Antibody replacements against a ubiquitin-like domain-containing protein

The antibody Fv studied here covers a mixed surface on a eumetazoan ubiquitin-like domain-containing protein. Strands supply arginines, a helix supplies two prolines, and loops display aromatic side chains among charged ones.

Target: MSDRGVLTVRLVRSFEHRNFKPVVYKDVSLDQTVEEFVTFIKRDVSERAGLPPPFKKFDYDTLKIIHQPHGAKTNELVMSLEDDEQLILRNHCRLRTCGVANETELAFFRMEDYKRFKADPHTEW

Starting antibody: VH: QVQLVQSGAEVKKPGASVKVSCKAFGYTFTEYFMHWVRQAPGQGLEWVGWINPKKGNTKYAQKFQGRVTMTRDTSISTAYMELSRLRSDDTAVYYCARLPDEMIFTDSSVWGQGTMVTVSS VL: DIQMTQSPSSVSASVGDRVTIACRASQDVYGSLNWYQQRPGKAPQLLIYADDELASGVPSRFSGSGSGTDFTLTINSLQPEDFATYYCQQDWGRHSTFGGGTKLEIK

Co-folded model of the target and the binder:
């Protein structure tokens, strides 16, 4: 359906340690707001079997479309550090309007952690 | 089957250095951080730092920065902690340990038997 | 630097009692609070990880609770083998820290 899609959300606990877990959501309305989707993910994650407990207890606040820059050491990064103005989803935006389409992969993380990592992007793992 | 075996007790004079070894058995040495924790007689646990055996990078508690060096030899699954410019308040049991950390969540911990380091004049 | 403060520093209790031990972090640790037991002359052992998850092989009379900065270890129906010192530890920061410890003495 053009108004629905399959989205992969990469739950990021740590950029420096590359500590993340993917969760796949099927049949997601692309006409919902970012805020509505964030609320849904947080509820799902808190109850999701198979996630390690620290992933359920983390205070994710920001979604960004994952884009791996060509020529970077992408196997060492959780996501691209570029294009935040275009790729970070704004709460009142609808997913489709923010550039989310079927099969889009998103990172879900704390903005504070992302800012810290961007200032000194060295991986510990 | 998983175990950590440490080198034997050491007696040192102030100003000297000590190097403690920790050999890992029963698991893939490079897939977990190795932590070092010390405990002075009658005192609590104090985290010294960790080493990532895969990359060789380290993180040390601020108190030990500049005096501690952690290394490893992946060919023999062995981690090392060297503490220099020893003083009497470095007298402690030094443990190596595989602990829950930001990278790997486990439902268990593995500790070496401890190495007593005594610093006396 | 995340500081960990434990209270009390020691407690005396009888077999069968319920004992609680508190731990406070100077900032949020986001599900990364662990508890260890150390019996005299022995290396520490993990009791609780991720705030409230029971470690493998640990009796169910032990439990952890709390979140954010305030955490509690509870021992229901204290047993003679529970004579030990207990430590909280955070593993969220780029480095780890232990609390000062709580010595549990059984009368």
């Amino acid at each position: 359906m053009s108004d629905r899609g399959v989205l992969t959300v990469r739950l990021v606990r740590s950029f420096e340690h590359r500590n993340f877990k993917p969760v796949v959501y099927k049949d997601v309305s692309l006409d919902q707001t970012v805020e509505e989707f964030v609320t849904f993910i947080k509820r799902d994650v808190s109850e999701r079997a198979g996630l390690p407990p620290p992933f359920k207890k983390f205070d994710y606040d920001t979604l960004k479309i994952i884009h791996q820059p060509h020529g970077a050491k992408t196997n060492e990064l959780v996501m691209s550090l570029e294009d935040d103005e275009q790729l970070i989803l704004r709460n009142h935006c609808r997913l489709r309007t923010c550039g989310v389409a079927n099969e889009t992969e998103l990172a879900f993380f704390r903005m504070e952690d992302y800012k810290r990592f961007k200032a000194d992007p060295h991986t510990e793992w | 089957q998983v175990q950590l075996v440490q080198s034997g007790a050491e007696v040192k004079k102030p100003g000297a250095s000590v190097k403690v070894s920790c050999k890992a058995f029963g698991y893939t040495f490079t897939e977990y951080f190795m932590h070092w924790v010390r405990q002075a007689p009658g005192q609590g646990l104090e985290w010294v730092g960790w080493i990532n055996p895969k990359k060789g990078n380290t993180k040390y508690a601020q108190k030990f920065q500049g005096r501690v060096t952690m290394t490893r030899d992946t060919s023999i699954s062995t981690a090392y902690m060297e503490l220099s410019r020893l003083r009497s308040d470095d007298t402690a049991v030094y443990y190596c340990a595989r602990l829950p950390d930001e990278m790997i969540f486990t439902d268990s911990s593995v500790w070496g038997q401890g190495t007593m380091v005594t610093v006396s004049s | 630097d995340i500081q960990m403060t434990q209270s009390p520093s020691s407690v005396s209790a009888s077999v069968g009692d319920r004992v609680t031990i508190a731990c406070r972090a100077s900032q949020d640790v986001y599900g990364s609070l662990n508890w260890y037991q150390q019996r005299p002359g022995k290396a520490p052992q993990l009791l609780i990880y991720a705030d409230d998850e029971l470690a493998s092989g640990v009796p169910s009379r032990f439990s952890g609770s709390g979140s954010g900065t305030d955490f509690t270890l509870t021992i229901n129906s204290l047993q003679p083998e529970d004579f030990a010192t207990y430590y909280c530890q955070q593993d969220w920061g780029r480095h780890s820290t232990f609390g000062g410890g709580t010595k549990l003495e059984i009368k």

All structures are computer models, and their effects on binding are predicted, not measured. H: and L: mark the antibody's heavy and light chains, each numbered sequentially, and unprefixed residues belong to the target. Each design modifies the baseline, meaning the best antibody so far.

Design 1. What happens with H: glutamate 31 to valine and L: tryptophan 92 to valine?

Result: The pair ranks worse, with no reliable binding pose. L:Trp92 lay against Phe58, while H:Glu31 only grazed Trp125. Valine may be too short to reach Phe58, though either replacement could be responsible.

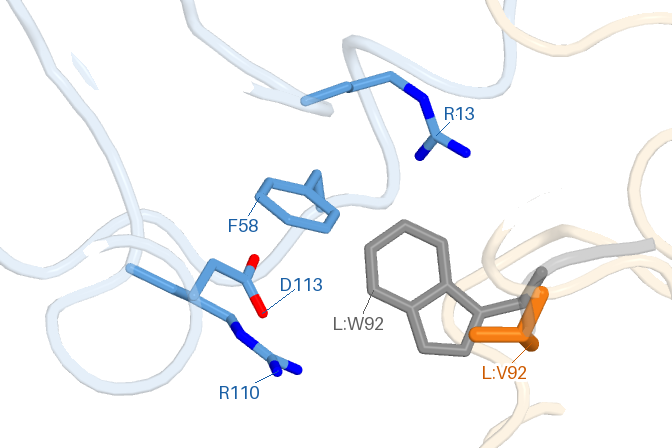
L: tryptophan 92 (gray) to valine (orange), with target Arg13, Phe58, Arg110 and Asp113 (blue). Each close-up shows one of several predicted models, with close polar atoms joined by dashes; a bond that most other predictions lack is treated as absent in the text.

Design 2. How do H: aspartate 101 to phenylalanine and L: tyrosine 30 to phenylalanine fare?

Result: They are predicted to improve binding and enter the baseline. H:Phe101 rests on His17, where aspartate had no stable contact. L:Phe30 loses tyrosine's hydrogen bond to Arg110 but keeps its backbone bond to Arg13 and its packing against Phe58, Asp59 and Arg110. The added ring contact may outweigh that loss.

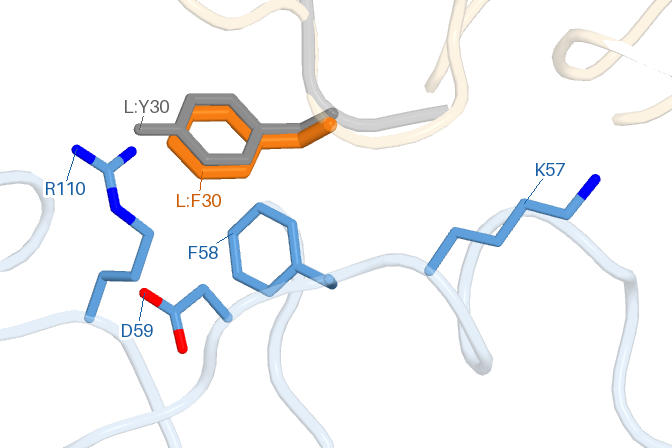
L: tyrosine 30 to phenylalanine, beside Phe58, Asp59 and Arg110.

Design 3. Does H: glutamate 102 to aspartate matter?

Result: Predicted binding is far weaker, and the pose becomes uncertain. This CDR-H3 glutamate packed against and hydrogen-bonded to His17, while its backbone bonded to Asn19. Aspartate keeps the charge but is one carbon shorter, suggesting that reach matters.

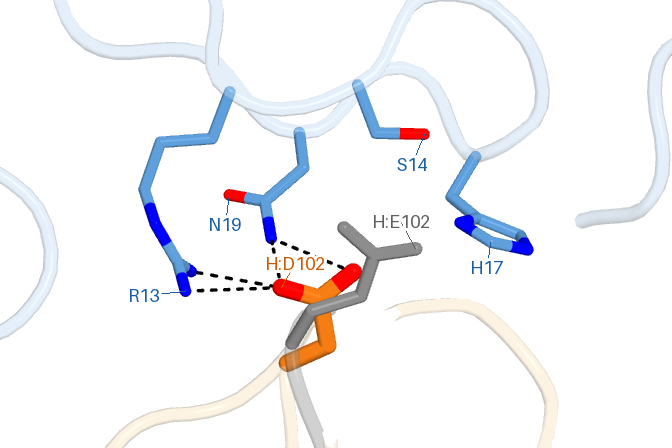
H: glutamate 102 to aspartate, with Arg13, Ser14, His17 and Asn19.

Design 4. What about H: asparagine 57 to glutamate with L: glycine 31 to tyrosine?

Result: The design ranks far worse and cannot be placed reliably. H:Asn57 hydrogen-bonded to the backbone and side chain of Glu124, which another glutamate might repel. L:Gly31 lay just beside Pro54 and Lys57, where a ring may not fit.

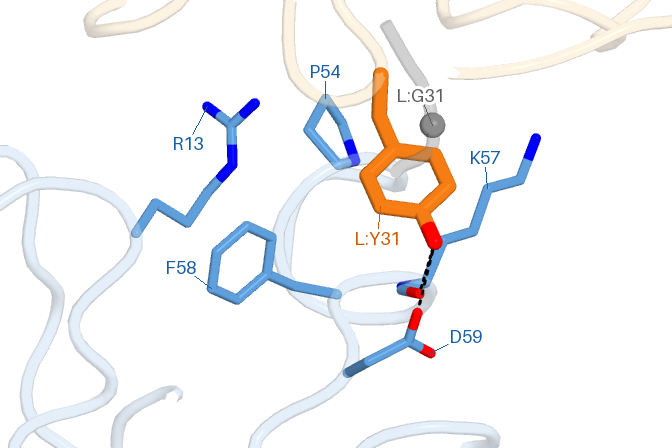
L: glycine 31 to tyrosine, near Pro54, Lys57 and Phe58.

Design 5. What follows from H: threonine 30 to valine, H: tryptophan 50 to histidine and L: phenylalanine 30 to tryptophan?

Result: Together they are predicted to be beneficial, and all are kept. L:Trp30 holds the same partners with a broader ring, and H:Val30, like threonine, only brushes Trp125. H:His50 gives up packing on Glu124, and H:Asn57 loses a hydrogen bond there, but H:Glu102 gains packing and a hydrogen bond with Asn19. No single replacement can be credited.

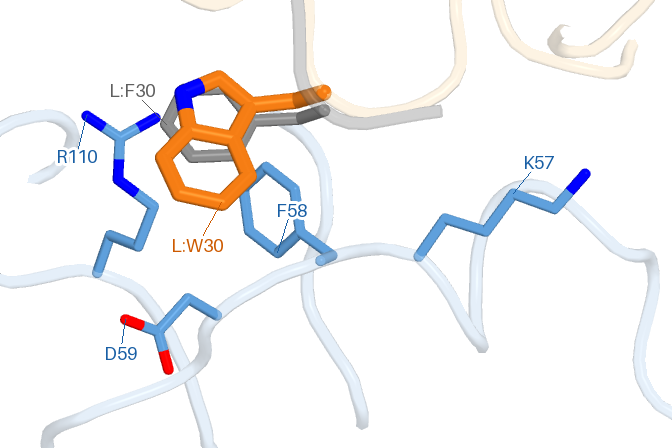
L: phenylalanine 30 to tryptophan, beside Phe58, Asp59 and Arg110.

Design 6. What does H: tyrosine 32 to alanine do?

Result: It ranks better and joins the baseline. Either side chain at this CDR-H1 position scarcely reaches Trp125, so the contacts do not explain the gain.

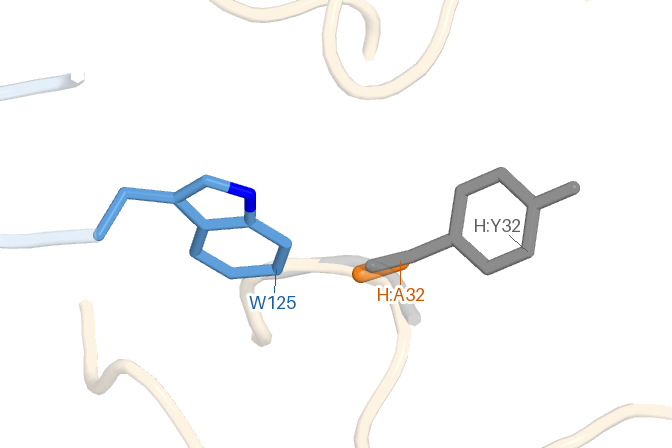
H: tyrosine 32 to alanine, with Trp125.

Design 7. How does the complex respond to H: lysine 55 to glutamate and L: glycine 31 to leucine?

Result: The pair is predicted to destabilize it greatly, leaving no dependable pose. H:Lys55 hydrogen-bonded to Thr123 and the Trp125 backbone, despite the like charge of nearby Arg18. Losing those bonds, or crowding Pro54 and Lys57 with leucine, may outweigh any relief of repulsion.

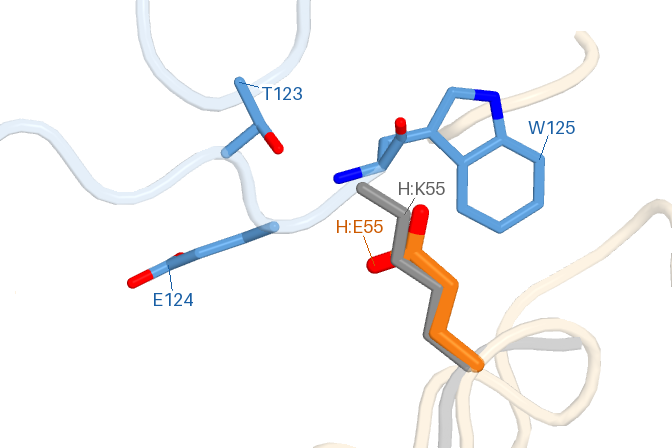
H: lysine 55 to glutamate, with Thr123, Glu124 and Trp125.

Design 8. What comes of H: phenylalanine 33 to tyrosine, H: isoleucine 104 to valine and L: aspartate 52 to tyrosine?

Result: The set is predicted to be strongly deleterious, and no clear pose emerges. H:Phe33 packed against His17 and Trp125, which H:Ile104 only skimmed. L:Asp52 formed a salt bridge with Lys57, so removing its charge is one plausible cause.

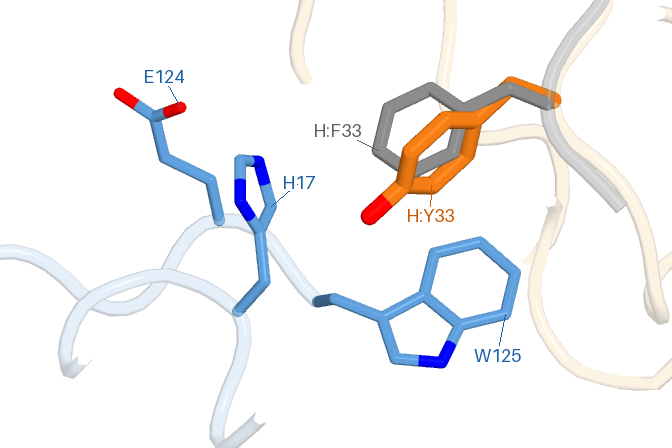
H: phenylalanine 33 to tyrosine, with His17, Glu124 and Trp125.

Design 9. How do H: lysine 55 to histidine and L: glutamate 53 to methionine compare with the baseline?

Result: Predicted binding is weaker. Histidine leans on Trp125 but lacks lysine's hydrogen bonds, and H:Asn57 loses its bond to the Glu124 backbone. Methionine touches Pro53 as glutamate did, so the lost bonds seem the likelier explanation.

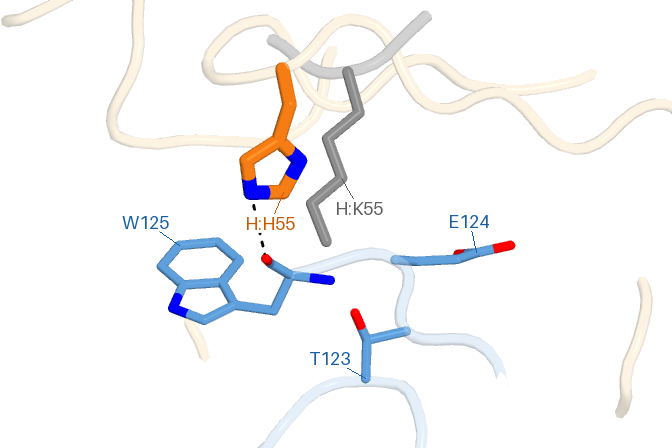
H: lysine 55 to histidine, with Thr123, Glu124 and Trp125.

Design 10. What about H: phenylalanine 33 to tyrosine, H: lysine 55 to serine and L: tryptophan 30 to arginine?

Result: This combination ranks far worse, with its pose unresolved. Serine may fall short of Thr123, arginine brings positive charge near Arg13 and Arg110, and tyrosine adds a hydroxyl near His17 and Trp125. Any of these could contribute.

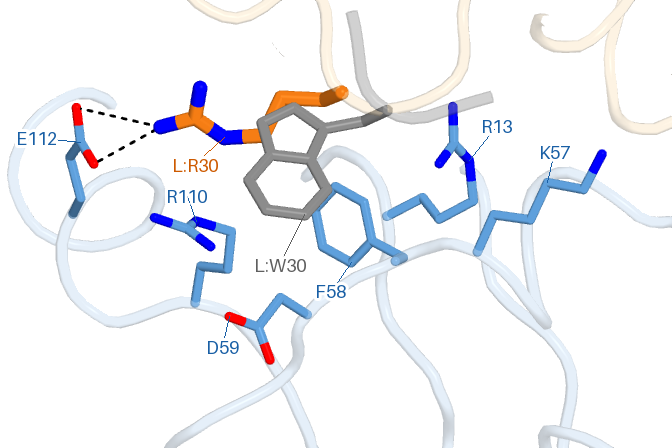
L: tryptophan 30 to arginine, with Arg13, Phe58, Asp59 and Arg110.

Design 11. What is the effect of L: tryptophan 30 to tyrosine?

Result: It is predicted to be neutral, so tryptophan stays. Tyrosine keeps the same partners and adds a hydrogen bond to Arg110. Elsewhere, H:Met103 trades Pro54 for Trp125, and H:Glu102 stops packing against His17. Either ring appears to suit this patch.

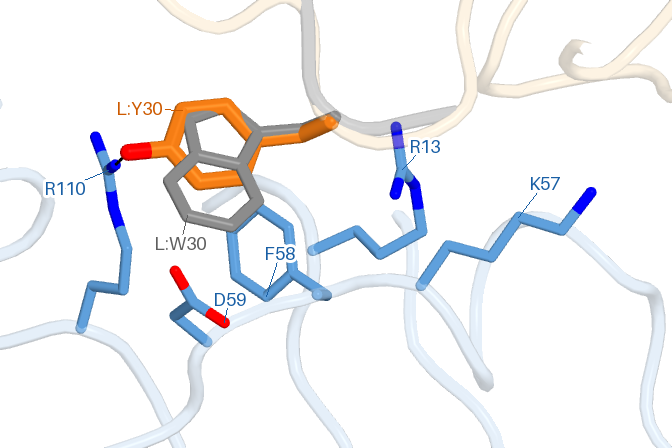
L: tryptophan 30 to tyrosine, beside Phe58, Asp59 and Arg110.

Design 12. How does L: aspartate 51 to lysine fare?

Result: It is predicted to impair binding severely, and the antibody sits differently. Aspartate made only marginal contact with Lys57, and lysine finds no lasting partner. A positive charge probably disrupts the attraction between the acidic CDR-L2 and Lys57.

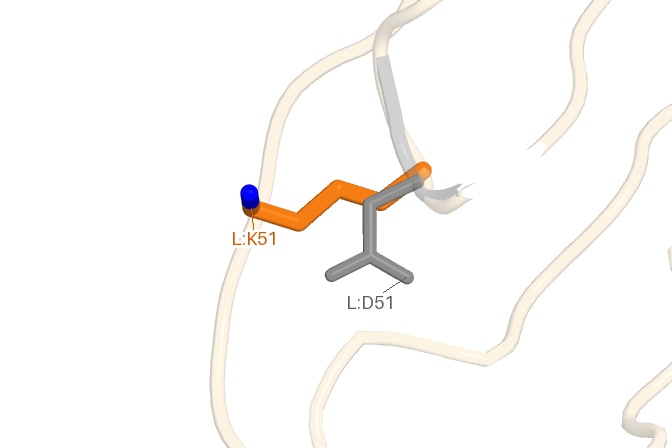
Close-up of L: aspartate 51 to lysine.

Design 13. What happens with L: serine 32 to leucine?

Result: Predicted binding is far stronger, making this the baseline. Serine hydrogen-bonded to Arg13, whereas leucine packs against the nonpolar ring of Pro54. H:Glu102 now lies against Arg13 in a salt bridge, giving up its Ser14 hydrogen bond, His17 packing and backbone bond to Asn19. H:Phe101 also reaches Trp125. The gain may reflect both hydrophobic contact and this rearrangement.

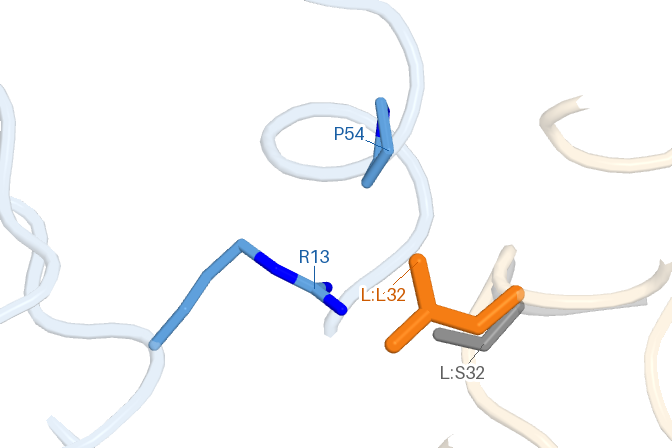
L: serine 32 to leucine, with Arg13 and Pro54.

Design 14. What follows from H: glutamate 31 to asparagine, H: phenylalanine 101 to tyrosine and L: aspartate 52 to leucine?

Result: The design ranks far worse, and its pose shifts. H:Tyr101 loses the packing on His17 and Trp125, L:Leu52 cannot form the Lys57 salt bridge, and H:Glu102 no longer packs against Arg13. H:Asn31 remains at the fringe of Trp125, so the other two replacements are likelier causes.

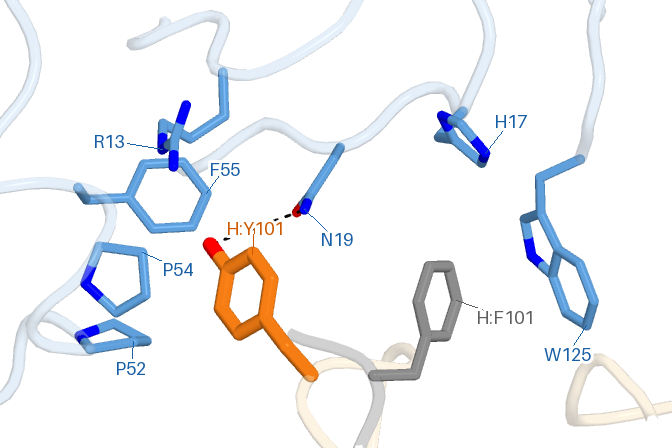
H: phenylalanine 101 to tyrosine, with His17, Asn19 and Trp125.

Design 15. What does H: lysine 59 to alanine do?

Result: It is predicted to destabilize the complex markedly. Lysine formed a salt bridge with Glu124, whereas alanine makes no steady contact, and H:Phe101 also loses His17. The charge pair may help hold the heavy chain in position.

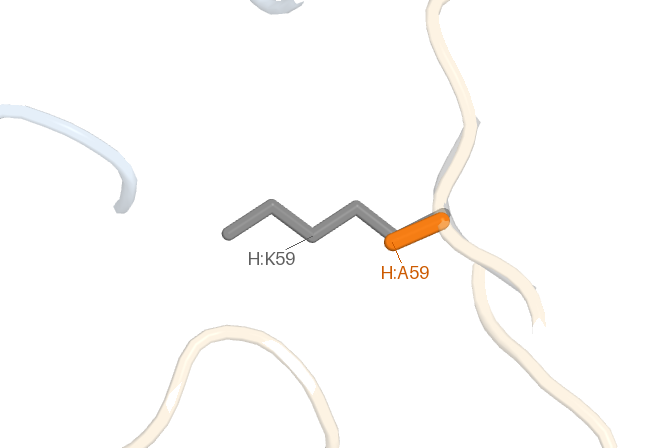
Close-up of H: lysine 59 to alanine.

Design 13 is the best overall, ranking far better than the start with a confidently modelled interface. It carries H:Val30, H:Ala32, H:His50, H:Phe101, L:Trp30 and L:Leu32.

Final antibody: VH: QVQLVQSGAEVKKPGASVKVSCKAFGYTFVEAFMHWVRQAPGQGLEWVGHINPKKGNTKYAQKFQGRVTMTRDTSISTAYMELSRLRSDDTAVYYCARLPFEMIFTDSSVWGQGTMVTVSS VL: DIQMTQSPSSVSASVGDRVTIACRASQDVWGLLNWYQQRPGKAPQLLIYADDELASGVPSRFSGSGSGTDFTLTINSLQPEDFATYYCQQDWGRHSTFGGGTKLEIK

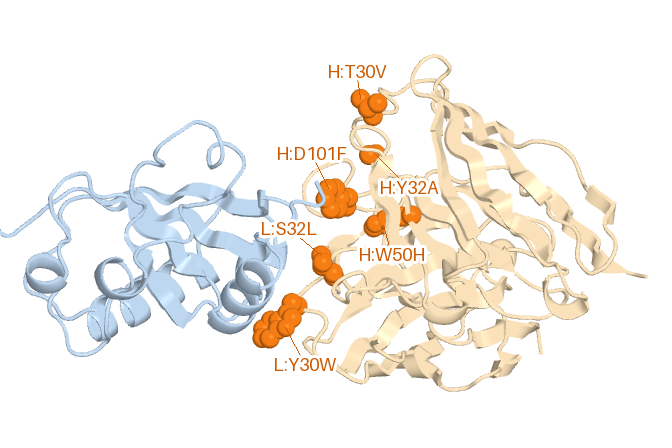
The final complex, with the target pale blue, the antibody pale orange and side chains changed from the start as orange spheres.

Against this target, the predictions favor hydrophobic packing supported by paired charges. The packing comes from phenylalanines at H:33 and H:101 against Trp125, with the latter also on His17, aromatic rings at L:30 and L:92 against Phe58, and leucine at L:32 against Pro54. The favored charges are a full-length glutamate at H:102 for Arg13, lysine at H:59 for Glu124, and aspartates at L:51 and L:52 for Lys57. H:Asn52, H:Lys55 and H:Asn57 add hydrogen bonds along Thr123 and Glu124.

The clearest predicted changes to avoid are shortening H:Glu102, reversing the charge of L:Asp51 and trimming H:Lys59 to alanine. Bulk at L:31, tyrosine at H:33 and the loss of H:Lys55 or L:Asp52 also look unfavorable, although these appear only alongside other replacements.